# Tuning a minibinder against a DUF7572 protein

The target is a DUF7572 domain-containing protein, or possibly one domain of it, from an unclassified Caudoviricetes virus. Its binding site is a largely hydrophobic patch of strands bordered by loops.

Target sequence: MTIDIAPQARTKIATLVKRDLDGFRGEAHLYHVTDGVHEGYVVVSGVVAFDTGPETYIFPADEHGNVVSWGELAGSFKGDIDHERALRDAGFTISLGELRAA

Starting binder, 65 residues: QNEKEVELQLKKLEKDVAAKKAKGEYEEAEKMFSRFFANYKLSPKQTKKFEKMYKKFLKDLEAAQ

In silico complex, binder last:
């Protein structure tokens, strides 16, 4: 008999799809996201605003990297640019995915 | 190169802001302008369009107070 004591197999997974999306001021990356039941995409964007300093945003997106709403998601924060931290703060485990050759 | 995509995002911003204004959520609507401007590169023409949209919003905000 196998007993699940804590929820663990259905964690939220974020997988890098594309780095450095065009049209963004800073570093914007596209991630595929899933909780094991639902899936979708997010753009995680790191910028340095002139009057507020570094900030990291998570926006809901489509598979092409188009932002679908300018309401930021949980995990967005101010004070630093840290794409992976934003995703972890949003509850995602980050999958390495396929790395691009330099 | 993504000029068409930025124009579509300007239209999306306008729609998102209008929806928040209709609900009386002016503070959240203003944050959307800030997020858009902080995250997207804009040409001079697109910047003028953005500024026009923002100025109109500020007039609407003042009228609502």
């Amino acid at each position: 008999m196998t007993i699940d004591i804590a929820p663990q197999a259905r964690t939220k997974i974020a997988t890098l799809v594309k780095r450095d999306l065009d049209g963004f001021r800073g570093e914007a990356h596209l991630y595929h996201v899933t909780d094991g039941v639902h899936e979708g995409y997010v753009v995680v964007s790191g910028v340095v605003a002139f009057d507020t300093g570094p900030e990291t945003y998570i926006f809901p997106a489509d598979e092409h990297g188009n932002v679908v709403s300018w309401g930021e998601l949980a995990g967005s924060f101010k004070g630093d640019i840290d794409h992976e931290r934003a995703l972890r703060d949003a509850g995602f485990t980050i999958s390495l995915g396929e790395l691009r050759a330099a | 190169q993504n000029e068409k995509e930025v124009e579509l995002q300007l239209k999306k911003l306008e729609k998102d802001v209008a929806a928040k204004k209709a609900k009386g959520e002016y503070e959240e609507a203003e944050k959307m302008f800030s997020r858009f401007f902080a995250n997207y590169k804009l040409s001079p023409k697109q910047t003028k369009k953005f500024e026009k949209m923002y100025k109109k919003f500020l007039k609407d905000l003042e009228a609502a107070q």

The target's strands present S45, V47, Y57 and F59, with G23 to R25 in one loop and N66 to E72 in another. The binder meets them with its first two helices and the loop that follows. All structures here are models, and every effect on binding is judged from a predicted interface, without measurement. Each trial mutates the baseline, meaning the best design so far.

## 1. Q9H/F36D

What happens with histidine in helix 1 and aspartate in helix 2?

Q9H/F36D scores below the baseline. Binder Q9 originally hydrogen-bonds to target W70 and the V67 backbone, while binder F36 rests against W70. The variant cannot be placed reliably. A charge may suit the tryptophan face poorly, but either mutation could be responsible.

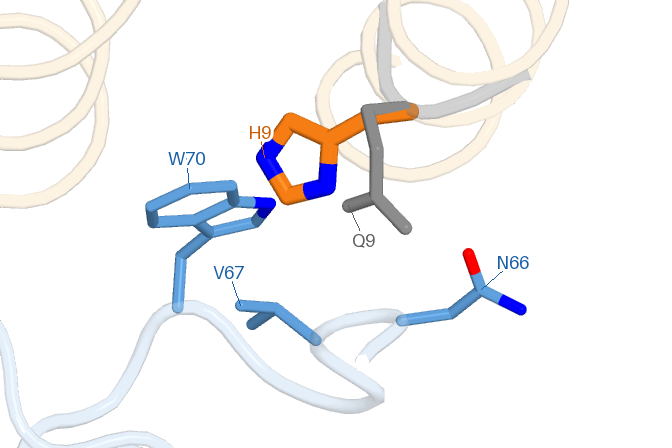
Q9H is laid onto the earlier pose, with the old side chain gray, the new one orange and target N66, V67 and W70 blue. Throughout, dashed lines are the polar contacts of just the one model drawn; only those that persist from model to model count as bonds in the text.

## 2. R35N

How does a short amide compare with arginine in helix 2?

R35N is predicted to be advantageous and becomes the baseline. Asparagine keeps the contacts with target Y57 and F59 and the hydrogen bond to the W70 backbone, and adds one to E72. Elsewhere, binder K31 gains a salt bridge to E72 and binder D16 loses its bond to W70. A compact polar group seems to suit this edge of the aromatic patch.

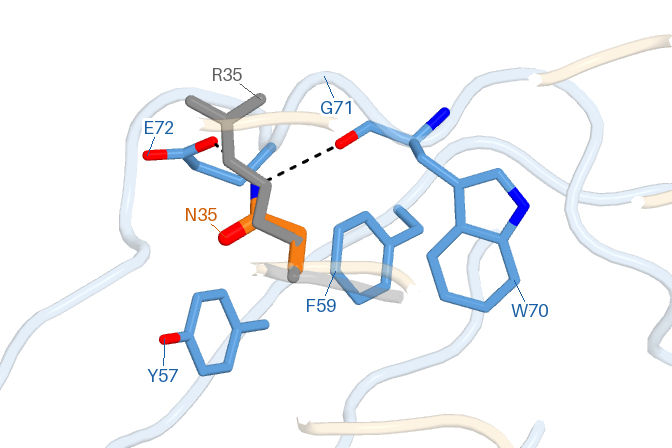
R35N is shown with target Y57, F59, W70 and E72.

## 3. Q9M/F36A

What do methionine at position 9 and alanine at 36 do together?

The pair scores below the baseline. Both residues still touch target W70, but methionine cannot make glutamine's hydrogen bonds to V67 and W70, and alanine offers much less surface than phenylalanine. Binder N35 also loses contact with target Y57.

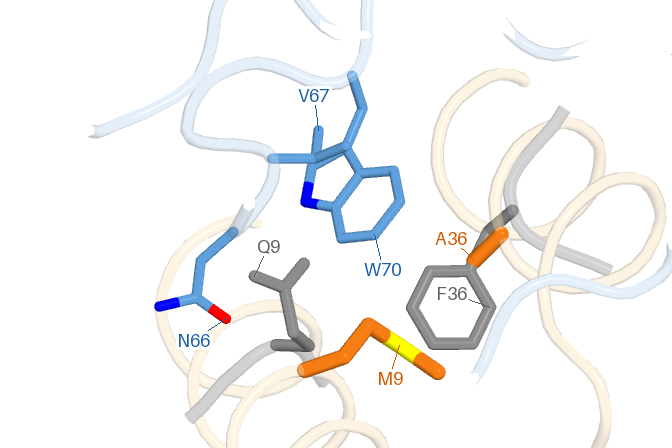
Q9M/F36A appears beside target N66, V67 and W70.

## 4. Q9M

And what does the methionine do alone?

Q9M is predicted to be tolerated, scoring about level, and the baseline stays. Binder M9 lies against target W70 without either hydrogen bond. This points to F36A as the likely cost in the previous trial.

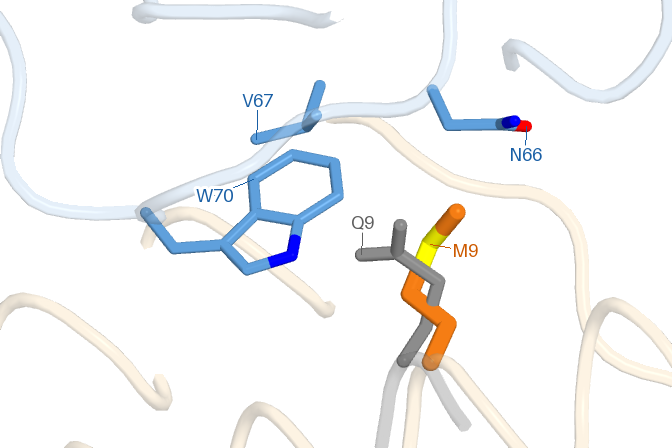
Q9M is drawn with target N66, V67 and W70.

## 5. N39W/K41I

What if the end of helix 2 and the next loop become more hydrophobic?

N39W/K41I scores far below the baseline and has no dependable pose. In the baseline, binder N39 and K41 pair their backbones with target R25 and G23, respectively, and N39 also hydrogen-bonds to S45. Tryptophan may be too bulky there, though K41I could contribute.

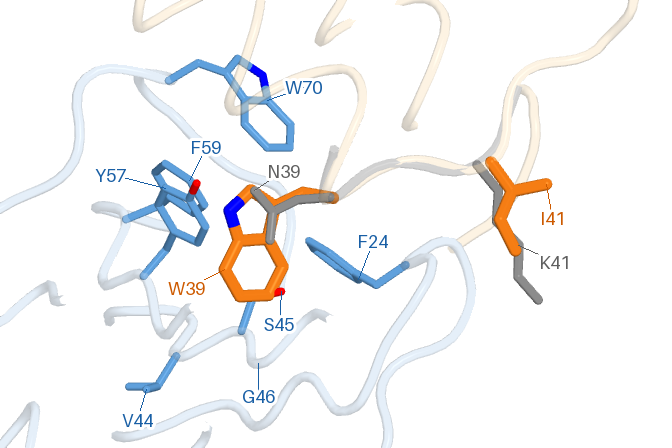
N39W/K41I is overlaid on the earlier pose near target F24, S45, Y57, F59 and W70.

## 6. N39D/L42Y

How about an acid at 39 and tyrosine in the loop?

This pair is predicted to be severely damaging, and its placement is uncertain. Binder L42 only grazes target R25, whereas N39 sits against Y57 and F59. Aspartate would put a charge beside those rings and remove a hydrogen-bond donor, a plausible cost that is not separated from L42Y.

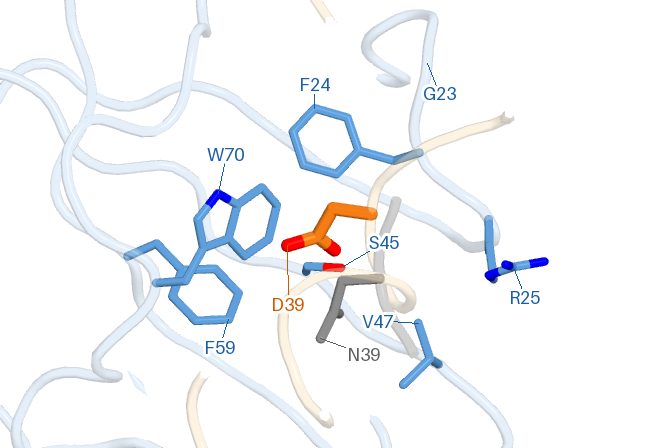
N39D is superimposed on the earlier pose by target R25, S45, F59 and W70.

## 7. L13F/F36K

What follows when helix 1 gains a ring and helix 2 trades one for lysine?

L13F/F36K scores far below the baseline. Both original residues contact target W70, and the variant has no trustworthy pose. Crowding at 13 or charge at 36 might disrupt the packing around that tryptophan.

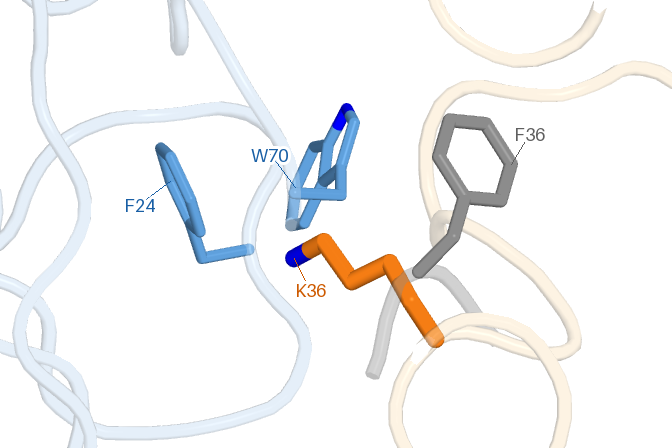
F36K is laid onto the earlier pose beside target F24 and W70.

## 8. N35F

How does an aromatic residue at 35 fare beside the target's rings?

N35F is predicted to be strongly damaging, leaving the binder without a clear placement. Phenylalanine cannot reproduce asparagine's side-chain hydrogen bonds to target E72 and the W70 backbone, and it probably needs more room. Aromatic neighbours do not necessarily call for another ring.

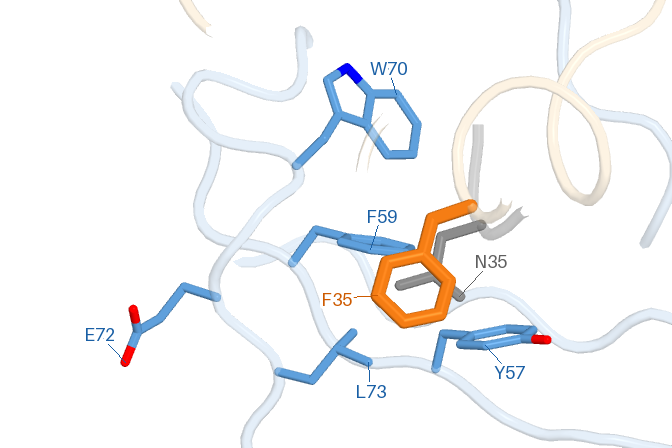
N35F is shown among target Y57, F59, W70 and E72.

## 9. F36W

What does a larger ring do at position 36?

F36W scores below the baseline. It still meets target W70, but binder Q9 loses both hydrogen bonds and binder N35 loses contact with target Y57. The extra bulk may shift the neighbouring contacts.

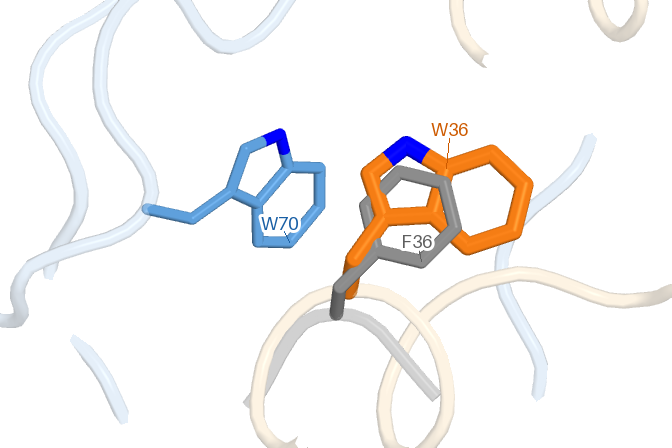
F36W is pictured with target W70.

## 10. N39V

What is the effect of valine at 39?

Even alone, N39V scores far below the baseline, with no reliable pose. Valine has no polar group to offer target S45, and its branched shape may disturb the backbone pairing with target R25. This supports a role for position 39 in trials 5 and 6.

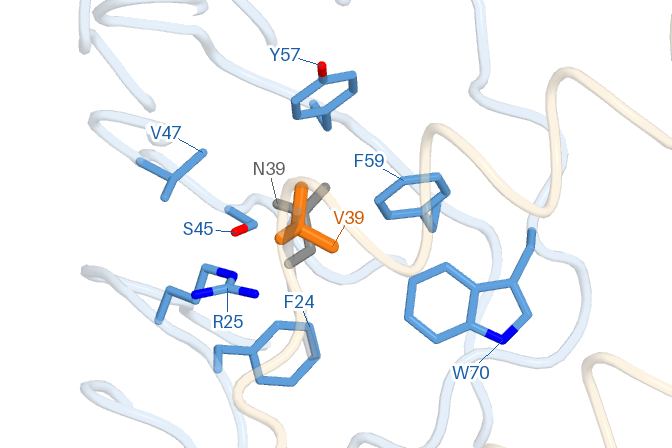
N39V appears with target R25, S45, Y57 and F59.

## 11. F37E/A38L

What comes of adjacent glutamate and leucine in helix 2?

F37E/A38L scores above the baseline and is carried forward. Binder A38 hardly reaches the target, while L38 nestles against target V47, A49 and Y57, although binder N39 loses its Y57 contact. Position 37 keeps its backbone hydrogen bond to target R25. Better coverage of the hydrophobic strands is a likely explanation, but the mutations are not tested separately.

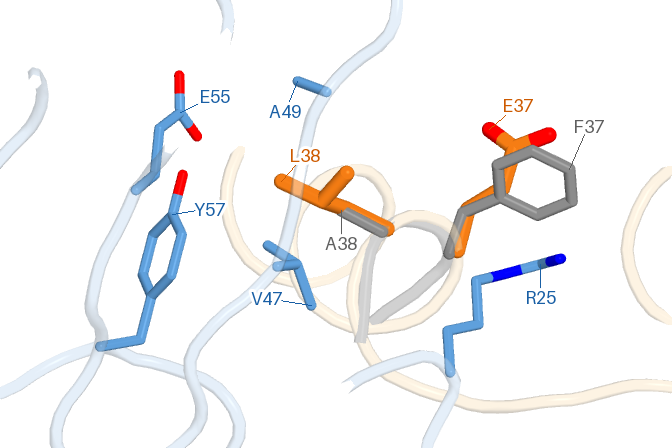
F37E/A38L is drawn with target R25, V47, A49 and Y57.

## 12. M32K/N35M

How do lysine at 32 and methionine at 35 perform?

M32K/N35M is predicted to be damaging. Both touch target W70, and M35 still contacts Y57 and F59, but the hydrogen bonds to E72 and the W70 backbone disappear. That echoes N35F, though M32K may share the cost.

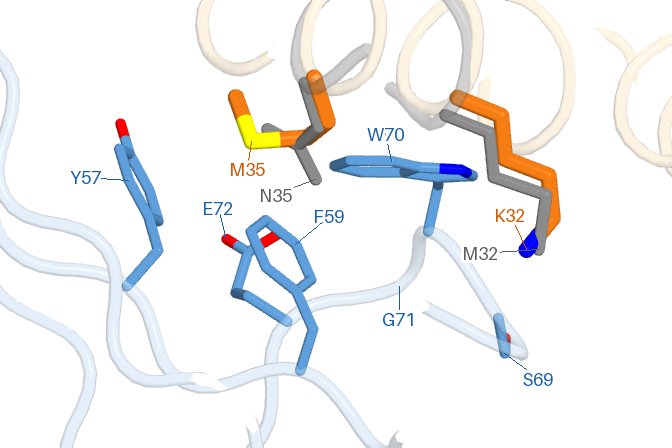
M32K/N35M is shown near target Y57, F59, W70 and E72.

## 13. E5Q/Y40L

What if helix 1 loses a charge and the loop loses a ring?

E5Q/Y40L scores above the baseline and replaces it. Binder Q5 touches target N66, where E5 had no lasting contact. Binder L40 retains tyrosine's contacts with target F24 and W70 and its backbone bond to R25, but no longer touches G23. Binder Q9 loses its bond to target V67. Either mutation could supply the gain.

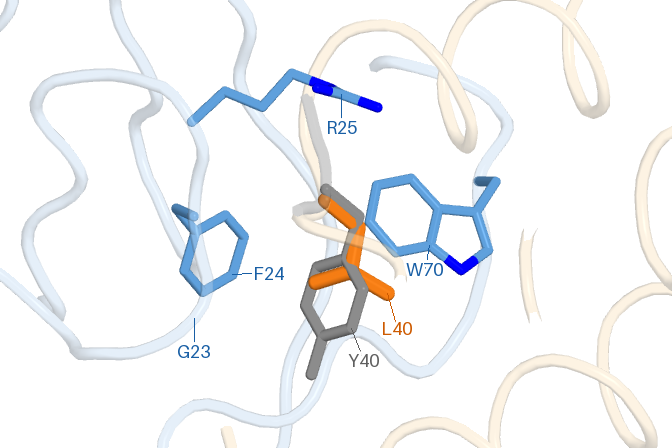
Y40L appears with target G23, F24, R25 and W70.

## 14. E37D/N39H

What about a shorter acid at 37 with histidine at 39?

E37D/N39H is predicted to be advantageous, and both mutations are kept. Binder D37 adds a salt bridge to target R25. Binder H39 preserves the bonds to target S45 and the R25 backbone while extending its packing to S45, V47 and Y57. The bond from binder Q9 to target V67 also returns. Histidine may offer a balance of size and polarity that tryptophan, aspartate and valine lack.

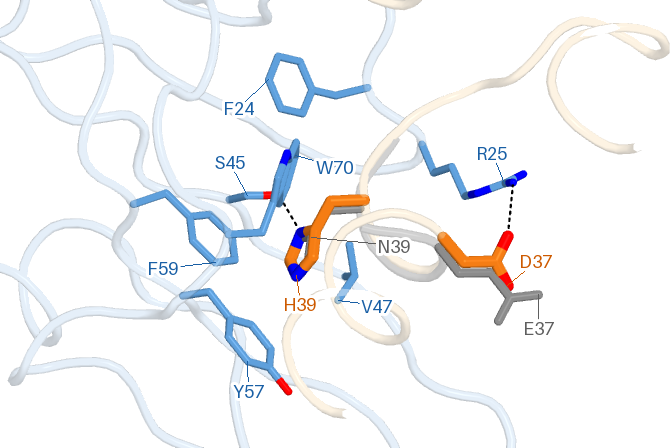
E37D/N39H is shown with target R25, S45, V47, Y57 and F59.

## 15. Q9M

How does methionine at 9 fare on this baseline?

Here Q9M scores below the baseline. It touches target N66 and V67 but gives up the hydrogen bond to the V67 backbone. That bond was also lost in trial 4, where the mutation was tolerated, so the contacts do not fully explain the difference.

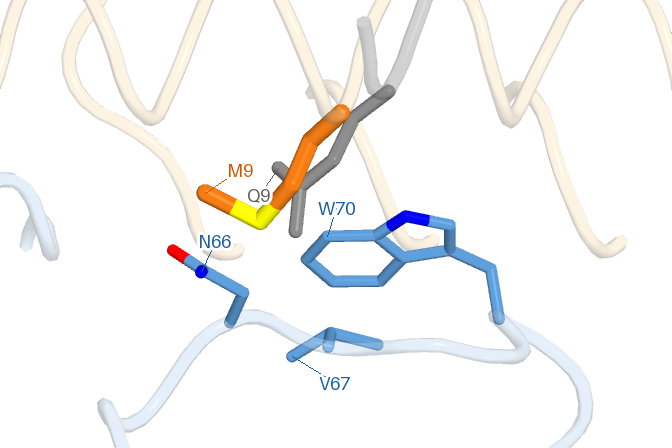
Q9M is seen beside target N66, V67 and W70.

## 16. F36A

What does alanine at 36 do by itself?

F36A is predicted to be damaging. It still touches target W70, but presumably covers less of the ring. Helix 1 gains contacts with target D22, G23 and N66, while binder K12 loses its hydrogen bond to the target's V68 backbone.

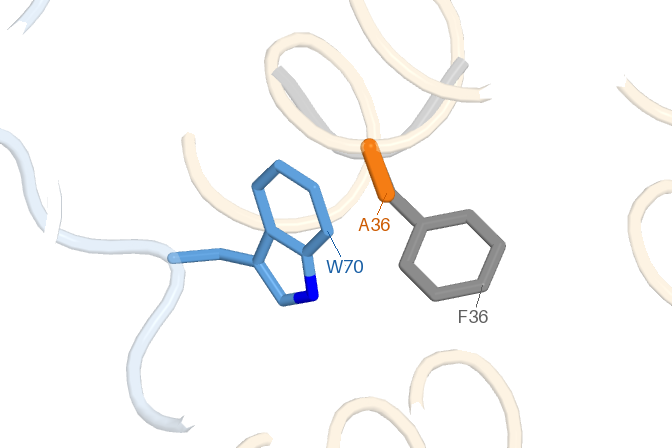
F36A is drawn next to target W70.

## 17. D37E

Does the length of the acid at 37 matter?

D37E scores about level with the baseline, which stays unchanged. The salt bridge to target R25 goes, while the backbone hydrogen bond remains. The bridge therefore seems dispensable, pointing to N39H as the source of the gain in trial 14.

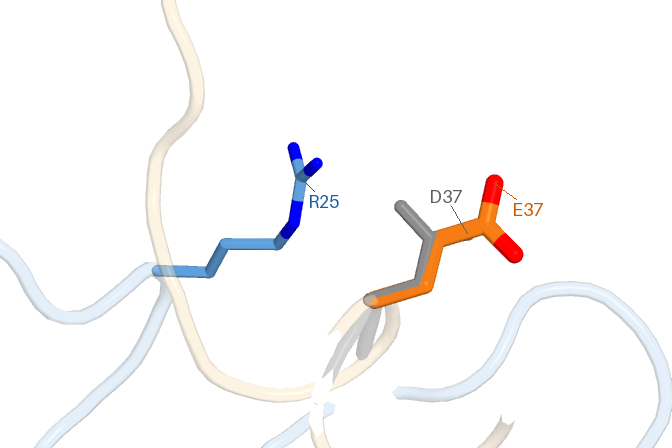
D37E is shown with target R25.

## What does this target want from a binder?

The best design carries E5Q/R35N/F37D/A38L/N39H/Y40L. It scores far above the start, with a confidently predicted interface.

Final sequence: QNEKQVELQLKKLEKDVAAKKAKGEYEEAEKMFSNFDLHLKLSPKQTKKFEKMYKKFLKDLEAAQ

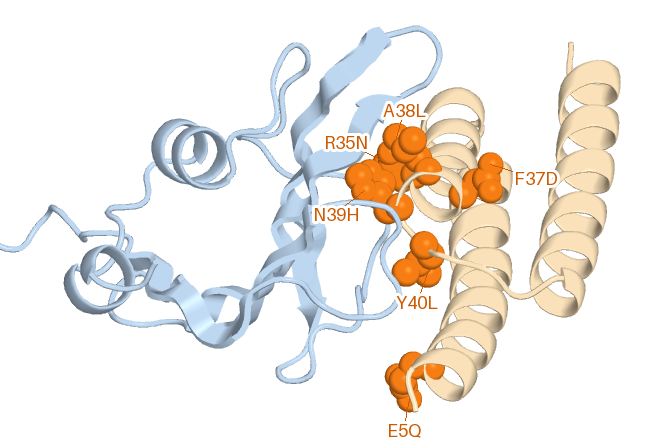
The final complex shows the target in pale blue and the binder in pale orange, with side chains changed from the start as orange spheres.

The predictions favor an interface carried by binder positions 35 to 41. At 35 they prefer a small amide that bonds to target E72 and the W70 backbone. At 39 they prefer histidine, then asparagine, both of which bond to target S45 beside the aromatic patch. Phenylalanine at 36 suits target W70 better than alanine or tryptophan does.

Leucines at 38 and 40 cover target V47, A49 and Y57 on one side and F24 and W70 on the other, although each is supported only as part of a pair. Either acid serves at 37, and glutamine is the safer choice at 9.

The predictions disfavor hydrophobic replacements at 35 and valine at 39, and paired mutations also caution against charge at 36 and charge or great bulk at 39. Throughout, the favored designs preserve the backbone hydrogen bonds from binder 37, 39, 40 and 41 to target G23 and R25.